Biochemist: A phenylalanine juts from a helix of our target, the DNA primase/nucleoside triphosphatase C-terminal domain-containing protein from Planctomycetota, and an 82-residue minibinder gathers around it.

The target is: MMKVKPFKGFVKSCCLVADNARYPAADLYLTYVNWCINRKVTVYDQFWFLEMLEKQGFTYNARPGKSYFEGITVLPTHRVE

The starting binder is: GRERRLRRLRAELARAEAAAERKWASFSPRDQRLFDEAMADGTFSGAPVPEWSDELNEAFSEYYRRRRRVGRLKIQIAEALQ

Co-folded model of the target and the binder:
């Protein structure tokens, strides 16, 4: 039941992958959720999402109250907040 | 083969889900609300929350680790189905 293809679609459509990029983890997940809703695909939870991003090689920088991912950002036209 | 691997992964997933649920059920309703709020604020790991006691942080970190394992197993099952 778990599908990887929509996640790759999200990255391709909404994200910029670059070594010097970074983006707040909560905002990245919200962007993913919004994209899934608009595309009418299943929304997976934040634990799955975190594991998938790390599996793709993006570094998770966990800090109390302010976590972010390194190596990825959201294109300006897709930022929901 | 693939069928044997999927059976193993699904059994592991069921055990991992049960372990996460048992941990969650061990928390008071107050602690559950605190954890839900922390997760909604984008605390995606068991990193310590400075406002929480060491005991509360350790409990949250363990729960988070169990939920992370569930996520990994779901990904592994999806890959095995490809």
């Amino acid at each position: 039941m778990m599908k990887v293809k929509p996640f790759k679609g999200f990255v391709k459509s909404c994200c910029l992958v670059a070594d010097n990029a970074r983006y707040p983890a909560a905002d990245l997940y919200l962007t993913y959720v919004n994209w899934c809703i608009n595309r009418k695909v299943t929304v997976y939870d934040q634990f799955w999402f975190l594991e998938m991003l790390e599996k793709q090689g993006f570094t998770y920088n966990a800090r109390p109250g302010k976590s972010y991912f390194e190596g990825i950002t959201v294109l300006p036209t897709h930022r929901v907040e | 083969g693939r069928e044997r691997r999927l059976r193993r992964l699904r059994a592991e997933l069921a055990r991992a889900e049960a372990a996460a649920e048992r941990k969650w059920a061990s928390f008071s309703p107050r602690d559950q609300r605190l954890f839900d709020e922390a997760m909604a604020d984008g605390t995606f790991s068991g990193a310590p929350v400075p406002e929480w006691s060491d005991e509360l942080n350790e409990a949250f970190s363990e729960y988070y680790r169990r939920r992370r394992r569930v996520g990994r197993l779901k990904i592994q099952i999806a890959e095995a189905l490809q």

Structural biologist: That ring is target Phe47. The structures here are models, so every effect on binding is a prediction, not a measurement.

Biochemist: What does leucine in place of Phe44, in the binder's loop, do?

Structural biologist: The modelled interface holds about level. Leucine keeps the backbone hydrogen bond to target Tyr60 and the packing against Ala25, Gln46 and Leu50, but lacks the ring's contacts with Ala26, Tyr29 and Tyr60. A smaller hydrophobic group apparently suffices. The starting design stands.

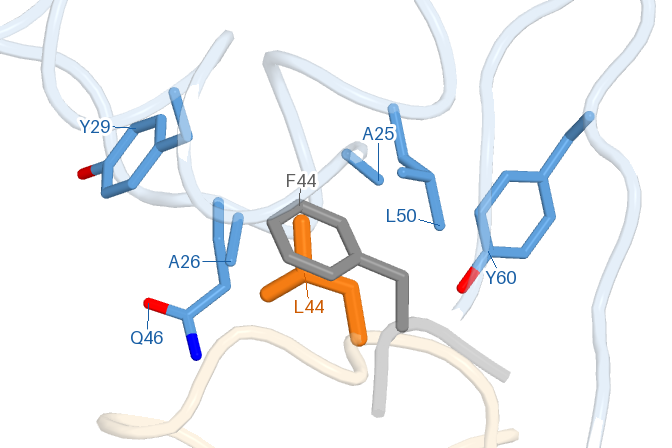
Leucine (new, orange) in place of Phe44 (old, gray), near target Ala25, Gln46, Leu50 and Tyr60 (blue). Dashes in these pictures mark polar contacts in a single prediction; the text counts only contacts that most of the models share.

Biochemist: And tryptophan in place of Phe44, glutamine in place of Arg68 and lysine in place of Gln82?

Structural biologist: The predicted effect is strongly negative, with no reliable placement of the binder. Arg68, on its third helix, had lain against target Phe47 and Leu50 and formed salt bridges with Glu51 and Glu54, which neutral glutamine cannot do. Tryptophan may also crowd the loop. Gln82 only grazed target Val4.

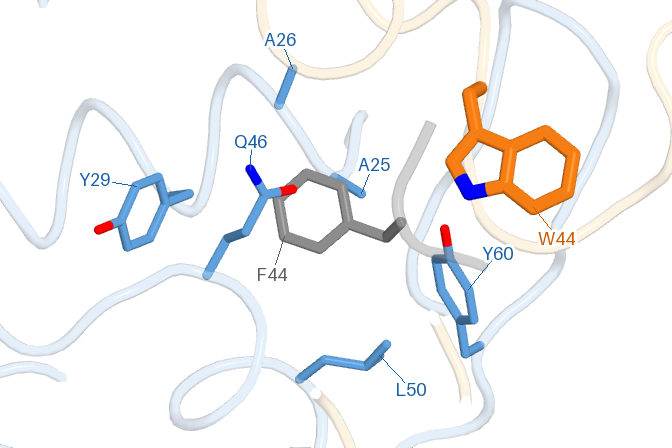
Tryptophan in place of Phe44, overlaid on the earlier pose near target Ala25 and Tyr60.

Biochemist: Suppose we have valine in place of Phe44, isoleucine in place of Arg67 and lysine in place of Arg68.

Structural biologist: The modelled interface deteriorates sharply, leaving no trustworthy pose. Arg67 had paired with target Asp45 and touched Phe47. Lysine retains the charge at 68 but lacks arginine's broad hydrogen-bonding tip, and valine is short, so several causes are possible.

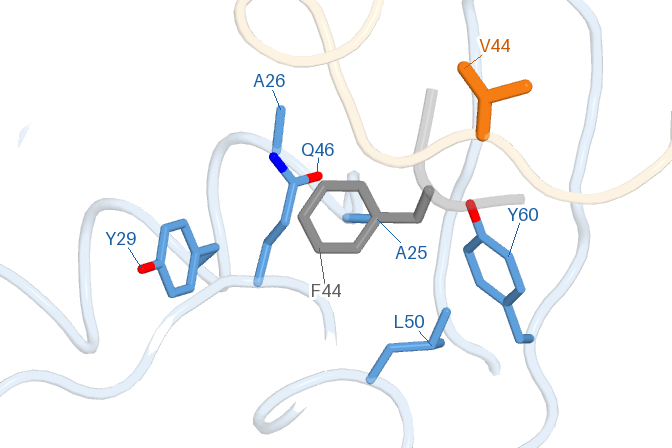
Valine in place of Phe44, overlaid on the earlier pose near target Ala25 and Leu50.

Biochemist: What about glutamine in place of Pro50, phenylalanine in place of Lys74 and asparagine in place of Ile75?

Structural biologist: That design is predicted to bind far more weakly, and its position is uncertain. Pro50 and Lys74 hardly met the target, whereas Ile75 nestled among target Trp48, Glu51, Met52 and Lys55. Polar asparagine probably suits that largely greasy surface poorly.

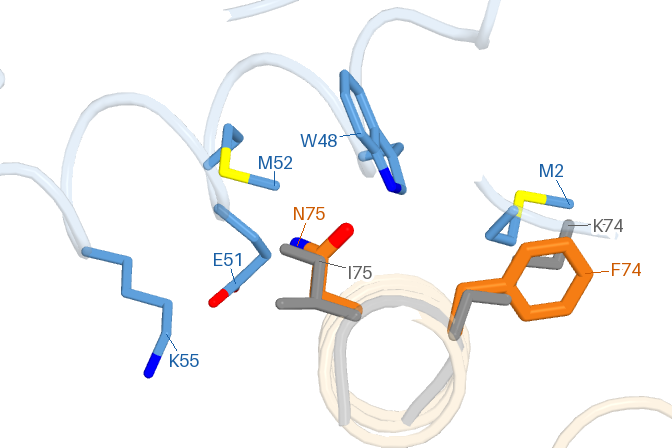
Phenylalanine and asparagine in place of Lys74 and Ile75, overlaid on the earlier pose near target Trp48 and Met52.

Biochemist: How about leucine in place of Ser45, phenylalanine in place of Trp52 and arginine in place of Lys74?

Structural biologist: The modelled interface improves. Serine lay against target Tyr60 and Ala62; leucine keeps its backbone bond to Tyr60 but packs against Ala25, Ala26 and Ser67. Arg74 reaches target Met2, while binder position 52 makes no lasting contact either way.

Elsewhere, binder Phe44 lets go of target Ala25, Gln46 and Tyr60, while binder Phe35, Met39 and Ala47 gain target Phe47, Gln46 and Ala62, respectively. The loop seems to reseat, though no single swap can take the credit. All three carry forward in the best design so far.

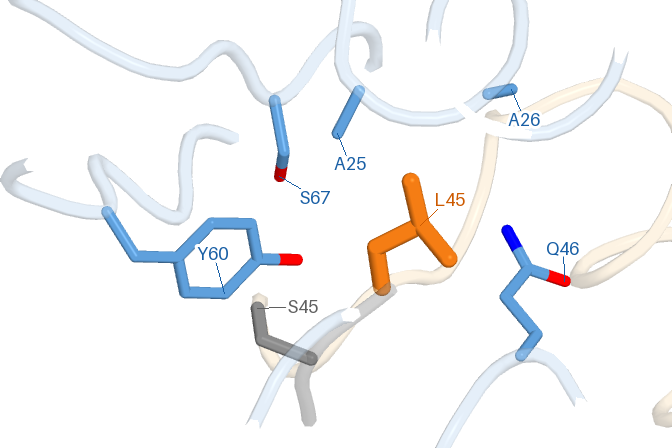
Leucine in place of Ser45 near target Ala25, Ala26 and Tyr60, with the old binder overlaid on the new pose.

Biochemist: In the same loop, what follows from leucine in place of Gly42?

Structural biologist: A large negative predicted effect. Glycine skimmed target Ala26 and the Gly65 to Ser67 stretch. Leucine contacts target Ala26 and Leu30, but binder Leu45 loses its packing with target Ser67, as does binder Glu79 with target Lys55. The loop probably needs glycine's small size or flexibility.

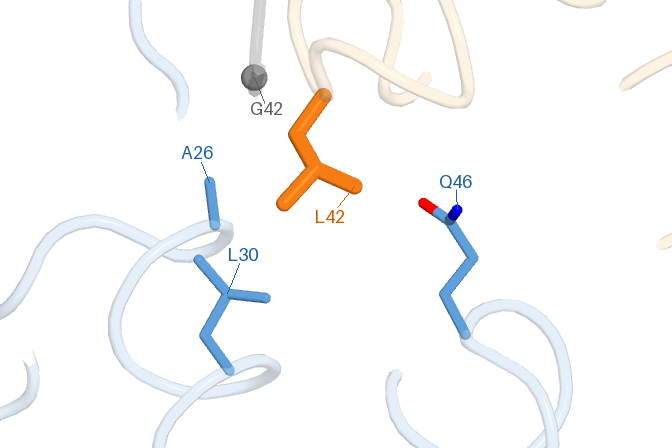
Leucine in place of Gly42, near target Ala26, Leu30 and Gln46.

Biochemist: Take lysine in place of Leu45, alanine in place of Arg72 and asparagine in place of Arg74.

Structural biologist: Predicted binding is much weaker, without a dependable pose. Lysine brings charge to where leucine met the target's alanines, Ala72 cannot form the salt bridge to target Glu51, and Asn74 may fall short of target Met2. Any could contribute.

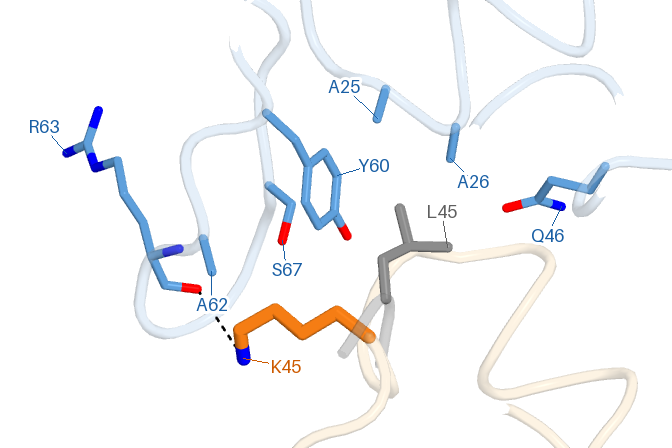
Lysine in place of Leu45, near target Ala25, Ala26 and Tyr60.

Biochemist: And glutamate in place of Arg68, methionine in place of Arg74 and alanine in place of Leu81?

Structural biologist: The modelled interface deteriorates badly, and no clear arrangement emerges. Glutamate would face target Glu51 and Glu54, plausibly turning attraction into repulsion. The other swaps alter side chains that rested on target Met2 and Met1.

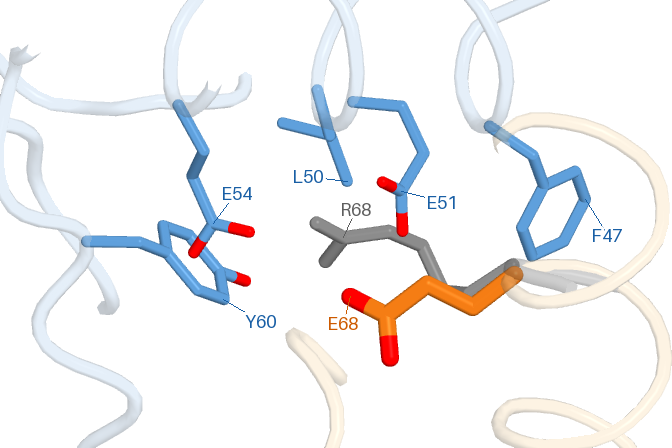
Glutamate in place of Arg68, overlaid on the earlier pose near target Glu51 and Glu54.

Biochemist: What of phenylalanine in place of Gly71, asparagine in place of Arg72 and leucine in place of Glu79?

Structural biologist: The predicted effect is heavily negative, with the docking unresolved. Gly71 brushed target Trp48 and Glu51, so a ring there may push the helices apart. The other swaps remove the charges that paired with target Glu51 and Lys55.

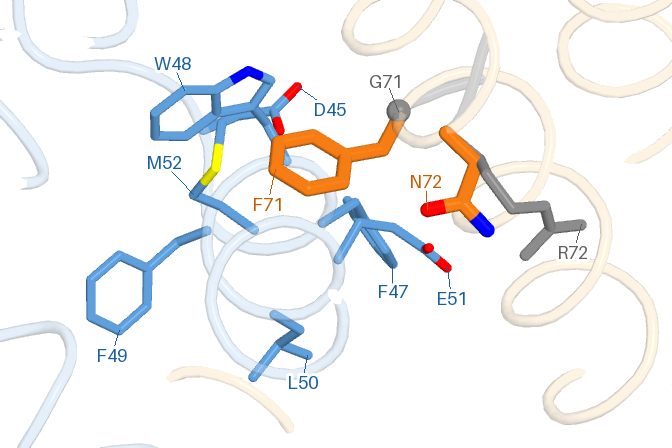
Phenylalanine and asparagine in place of Gly71 and Arg72, overlaid on the earlier pose near target Trp48 and Glu51.

Biochemist: Consider serine in place of Gly42, methionine in place of Leu45 and valine in place of Ile75.

Structural biologist: This design is predicted to bind much more weakly. Met45 keeps the backbone bond but trades target Ala25 and Ala26 for Gln46 and Leu50. Ser42 remains at the fringe, and Val75 keeps isoleucine's partners. Binder Tyr64 loses packing with target Leu50, and binder Arg68 with target Glu51, so small changes may have shifted the wider fit.

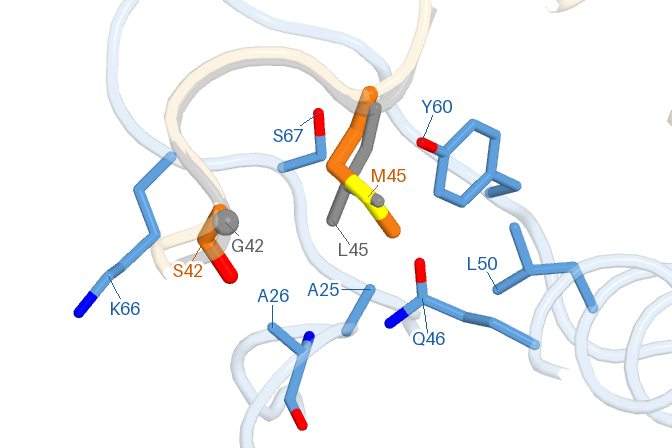
Methionine and serine in place of Leu45 and Gly42, near target Ala26, Gln46 and Leu50.

Biochemist: Then tyrosine in place of Arg68, isoleucine in place of Arg74 and tyrosine in place of Glu79?

Structural biologist: The modelled interface deteriorates severely, with no convincing pose. Tyrosines offer packing surface, but presumably cannot replace the charge pairing with target Glu51, Glu54 and Lys55. Isoleucine might also miss target Met2.

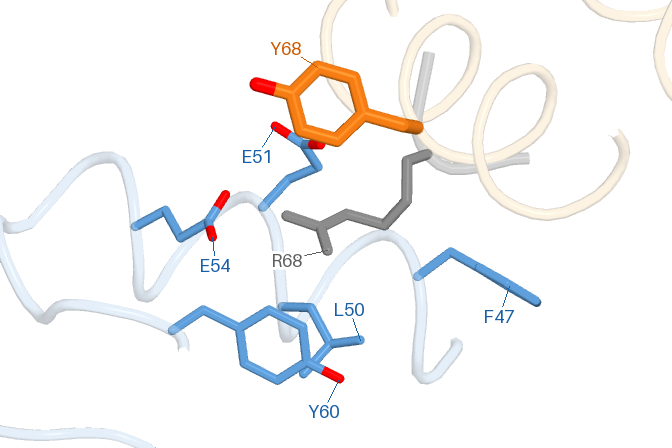
Tyrosine in place of Arg68, overlaid on the earlier pose near target Phe47, Glu51 and Glu54.

Biochemist: What does valine in place of Leu45 do alone?

Structural biologist: The predicted effect is roughly neutral. Valine still touches target Ser67 but loses Ala25, Ala26 and the backbone bond to Tyr60. Meanwhile binder Arg74 gains a salt bridge to target Asp45, which may compensate. Leucine stays.

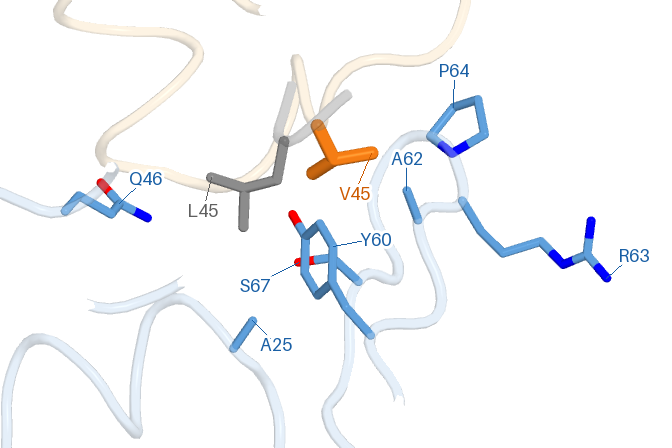
Valine in place of Leu45, near target Ala25, Tyr60 and Ser67.

Biochemist: And methionine in place of Tyr64, lysine in place of Leu81 and serine in place of Gln82?

Structural biologist: Predicted binding is about unchanged. Methionine keeps tyrosine's contact with target Phe47 but not Leu50, and the binder's tail loosens from target Met1 and Val4. Binder Leu45 also slips off target Ser67, and binder Arg68 off target Phe47. These losses appear tolerable, but the swaps are not kept.

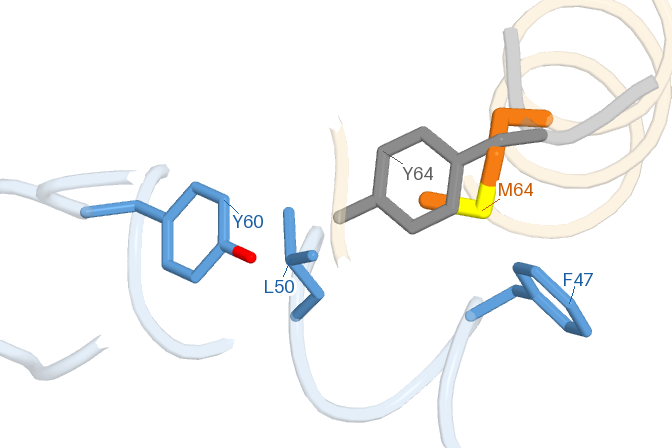
Methionine in place of Tyr64, near target Phe47 and Leu50.

Biochemist: Back in the loop, what about serine in place of Thr43?

Structural biologist: The design is predicted to bind more tightly. Threonine only grazed target Gly65; with serine, the two backbones form a hydrogen bond. Shedding the methyl branch may let the loop settle closer. This becomes the best design so far.

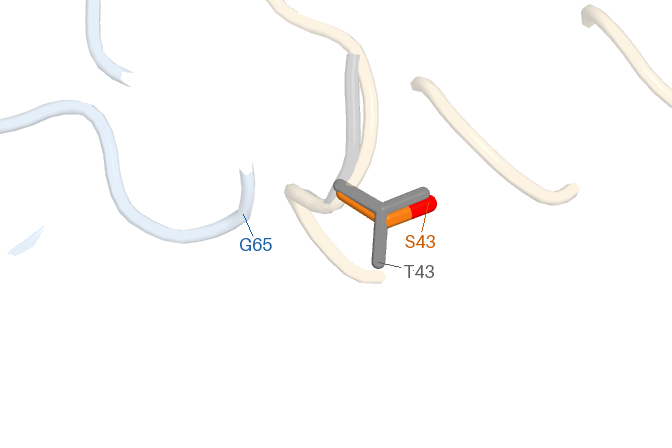
Serine in place of Thr43, beside target Gly65.

Biochemist: How does glutamate in place of Arg72 fare?

Structural biologist: The predicted effect is sharply negative, and the binder has no assured position. Arginine lay against target Glu51 in a salt bridge, and glutamate would set like charges together. As a lone swap, it suggests this position is sensitive to charge.

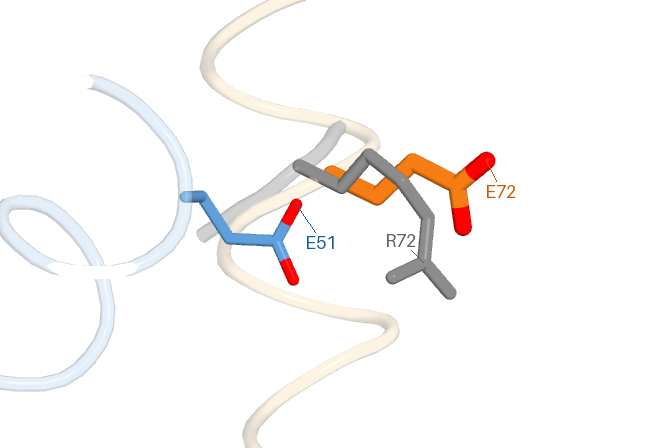
Glutamate in place of Arg72, overlaid on the earlier pose beside target Glu51.

Biochemist: And methionine in place of Arg67?

Structural biologist: The modelled interface improves. Methionine gives up the salt bridge to target Asp45 but stays against Phe47, where a flexible nonpolar chain may fit better. Binder Arg74 pairs with Asp45 in this design, perhaps covering the loss. Met67 joins the best design so far.

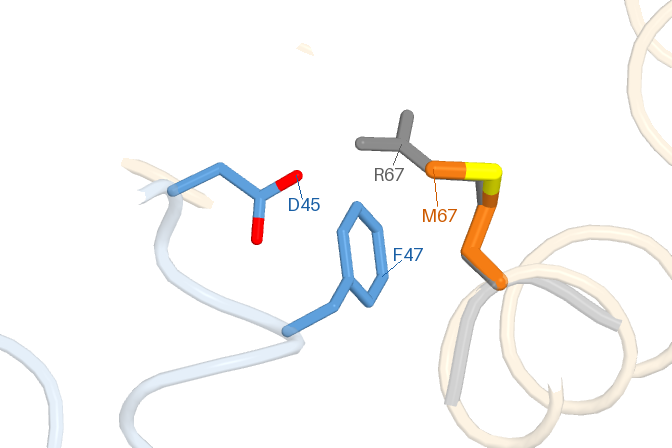
Methionine in place of Arg67, near target Asp45 and Phe47.

Biochemist: What happens with histidine in place of Leu45, isoleucine in place of Ala47 and tyrosine in place of Arg72?

Structural biologist: Binding is predicted to be far weaker, with no credible pose. Binder Ala47 fitted against target Ala62, Arg63 and Pro64, where isoleucine may be too bulky. Histidine makes leucine's spot more polar, and tyrosine forfeits the salt bridge to target Glu51.

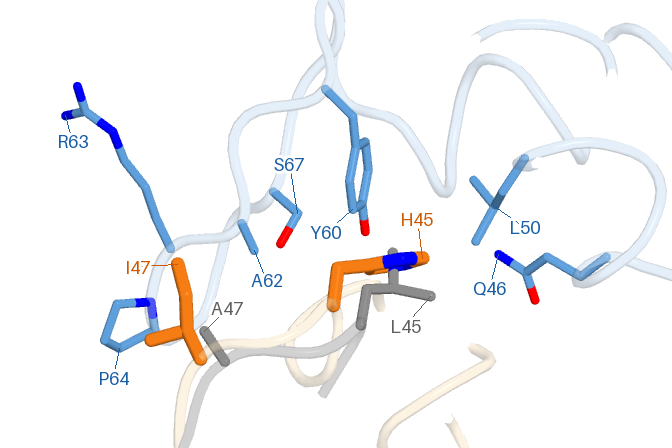
Histidine and isoleucine in place of Leu45 and Ala47, overlaid on the earlier pose near target Tyr60, Ala62 and Pro64.

Biochemist: Suppose it is tryptophan in place of Met39, asparagine in place of Arg72 and valine in place of Ile75.

Structural biologist: The modelled interface deteriorates greatly, and the placement is doubtful. Met39, on the binder's second helix, rested against target Gln46 and Phe47, where tryptophan may not fit. Arg72's charge goes again, and valine offers target Trp48 less surface.

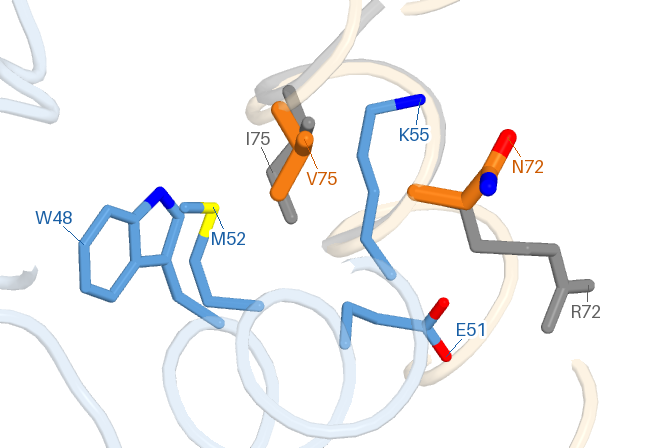
Valine and asparagine in place of Ile75 and Arg72, near target Trp48, Glu51 and Met52.

Biochemist: And asparagine in place of Arg68, phenylalanine in place of Arg74 and glutamine in place of Glu79?

Structural biologist: The predicted effect is strongly negative, with no settled pose. These neutral residues cannot make the salt bridges to target Glu51, Glu54, Asp45 and Lys55, a likely cause, though their shares cannot be separated.

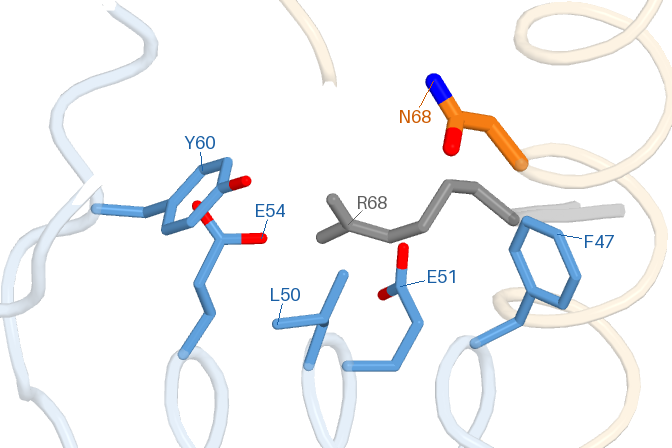
Asparagine in place of Arg68, overlaid on the earlier pose near target Glu51 and Glu54.

Biochemist: Which design is best overall?

Structural biologist: The one carrying Ser43, Leu45, Phe52, Met67 and Arg74. It has a confidently modelled interface and is predicted to bind far more tightly than the start.

Its sequence is: GRERRLRRLRAELARAEAAAERKWASFSPRDQRLFDEAMADGSFLGAPVPEFSDELNEAFSEYYRRMRRVGRLRIQIAEALQ

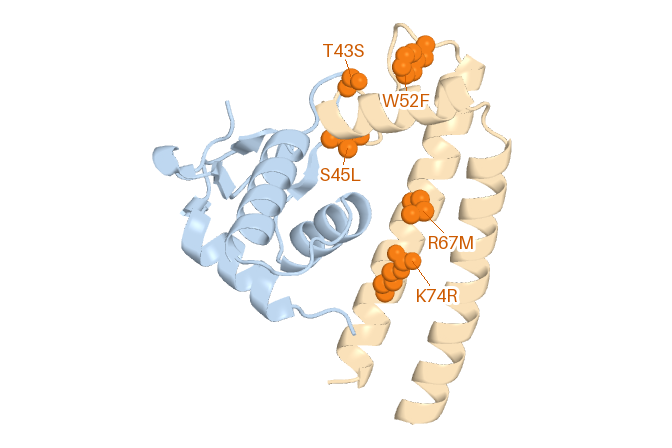
The final complex, with the target pale blue, the binder pale orange and the changed side chains as orange spheres.

Biochemist: So what does this target want from a binder?

Structural biologist: The predictions favor nonpolar packing around target Phe47, supplied by binder Phe35, Met39, Tyr64 and Met67, with Ile75 against target Trp48 and Met52. Around that, they favor complementary charges: binder Arg68 and Arg72 for target Glu51 and Glu54, binder Arg74 for target Asp45, and binder Glu79 for target Lys55. Much of that evidence comes from combined swaps, with Arg72 the one tested alone.

In the binder's loop, they favor glycine at 42, serine at 43 for the backbone bond to target Gly65, a modest hydrophobic residue such as leucine or valine at 45, and probably a small one at 47. They weigh against bulk at 42, and against removing or reversing the positive charges at 68 and 72.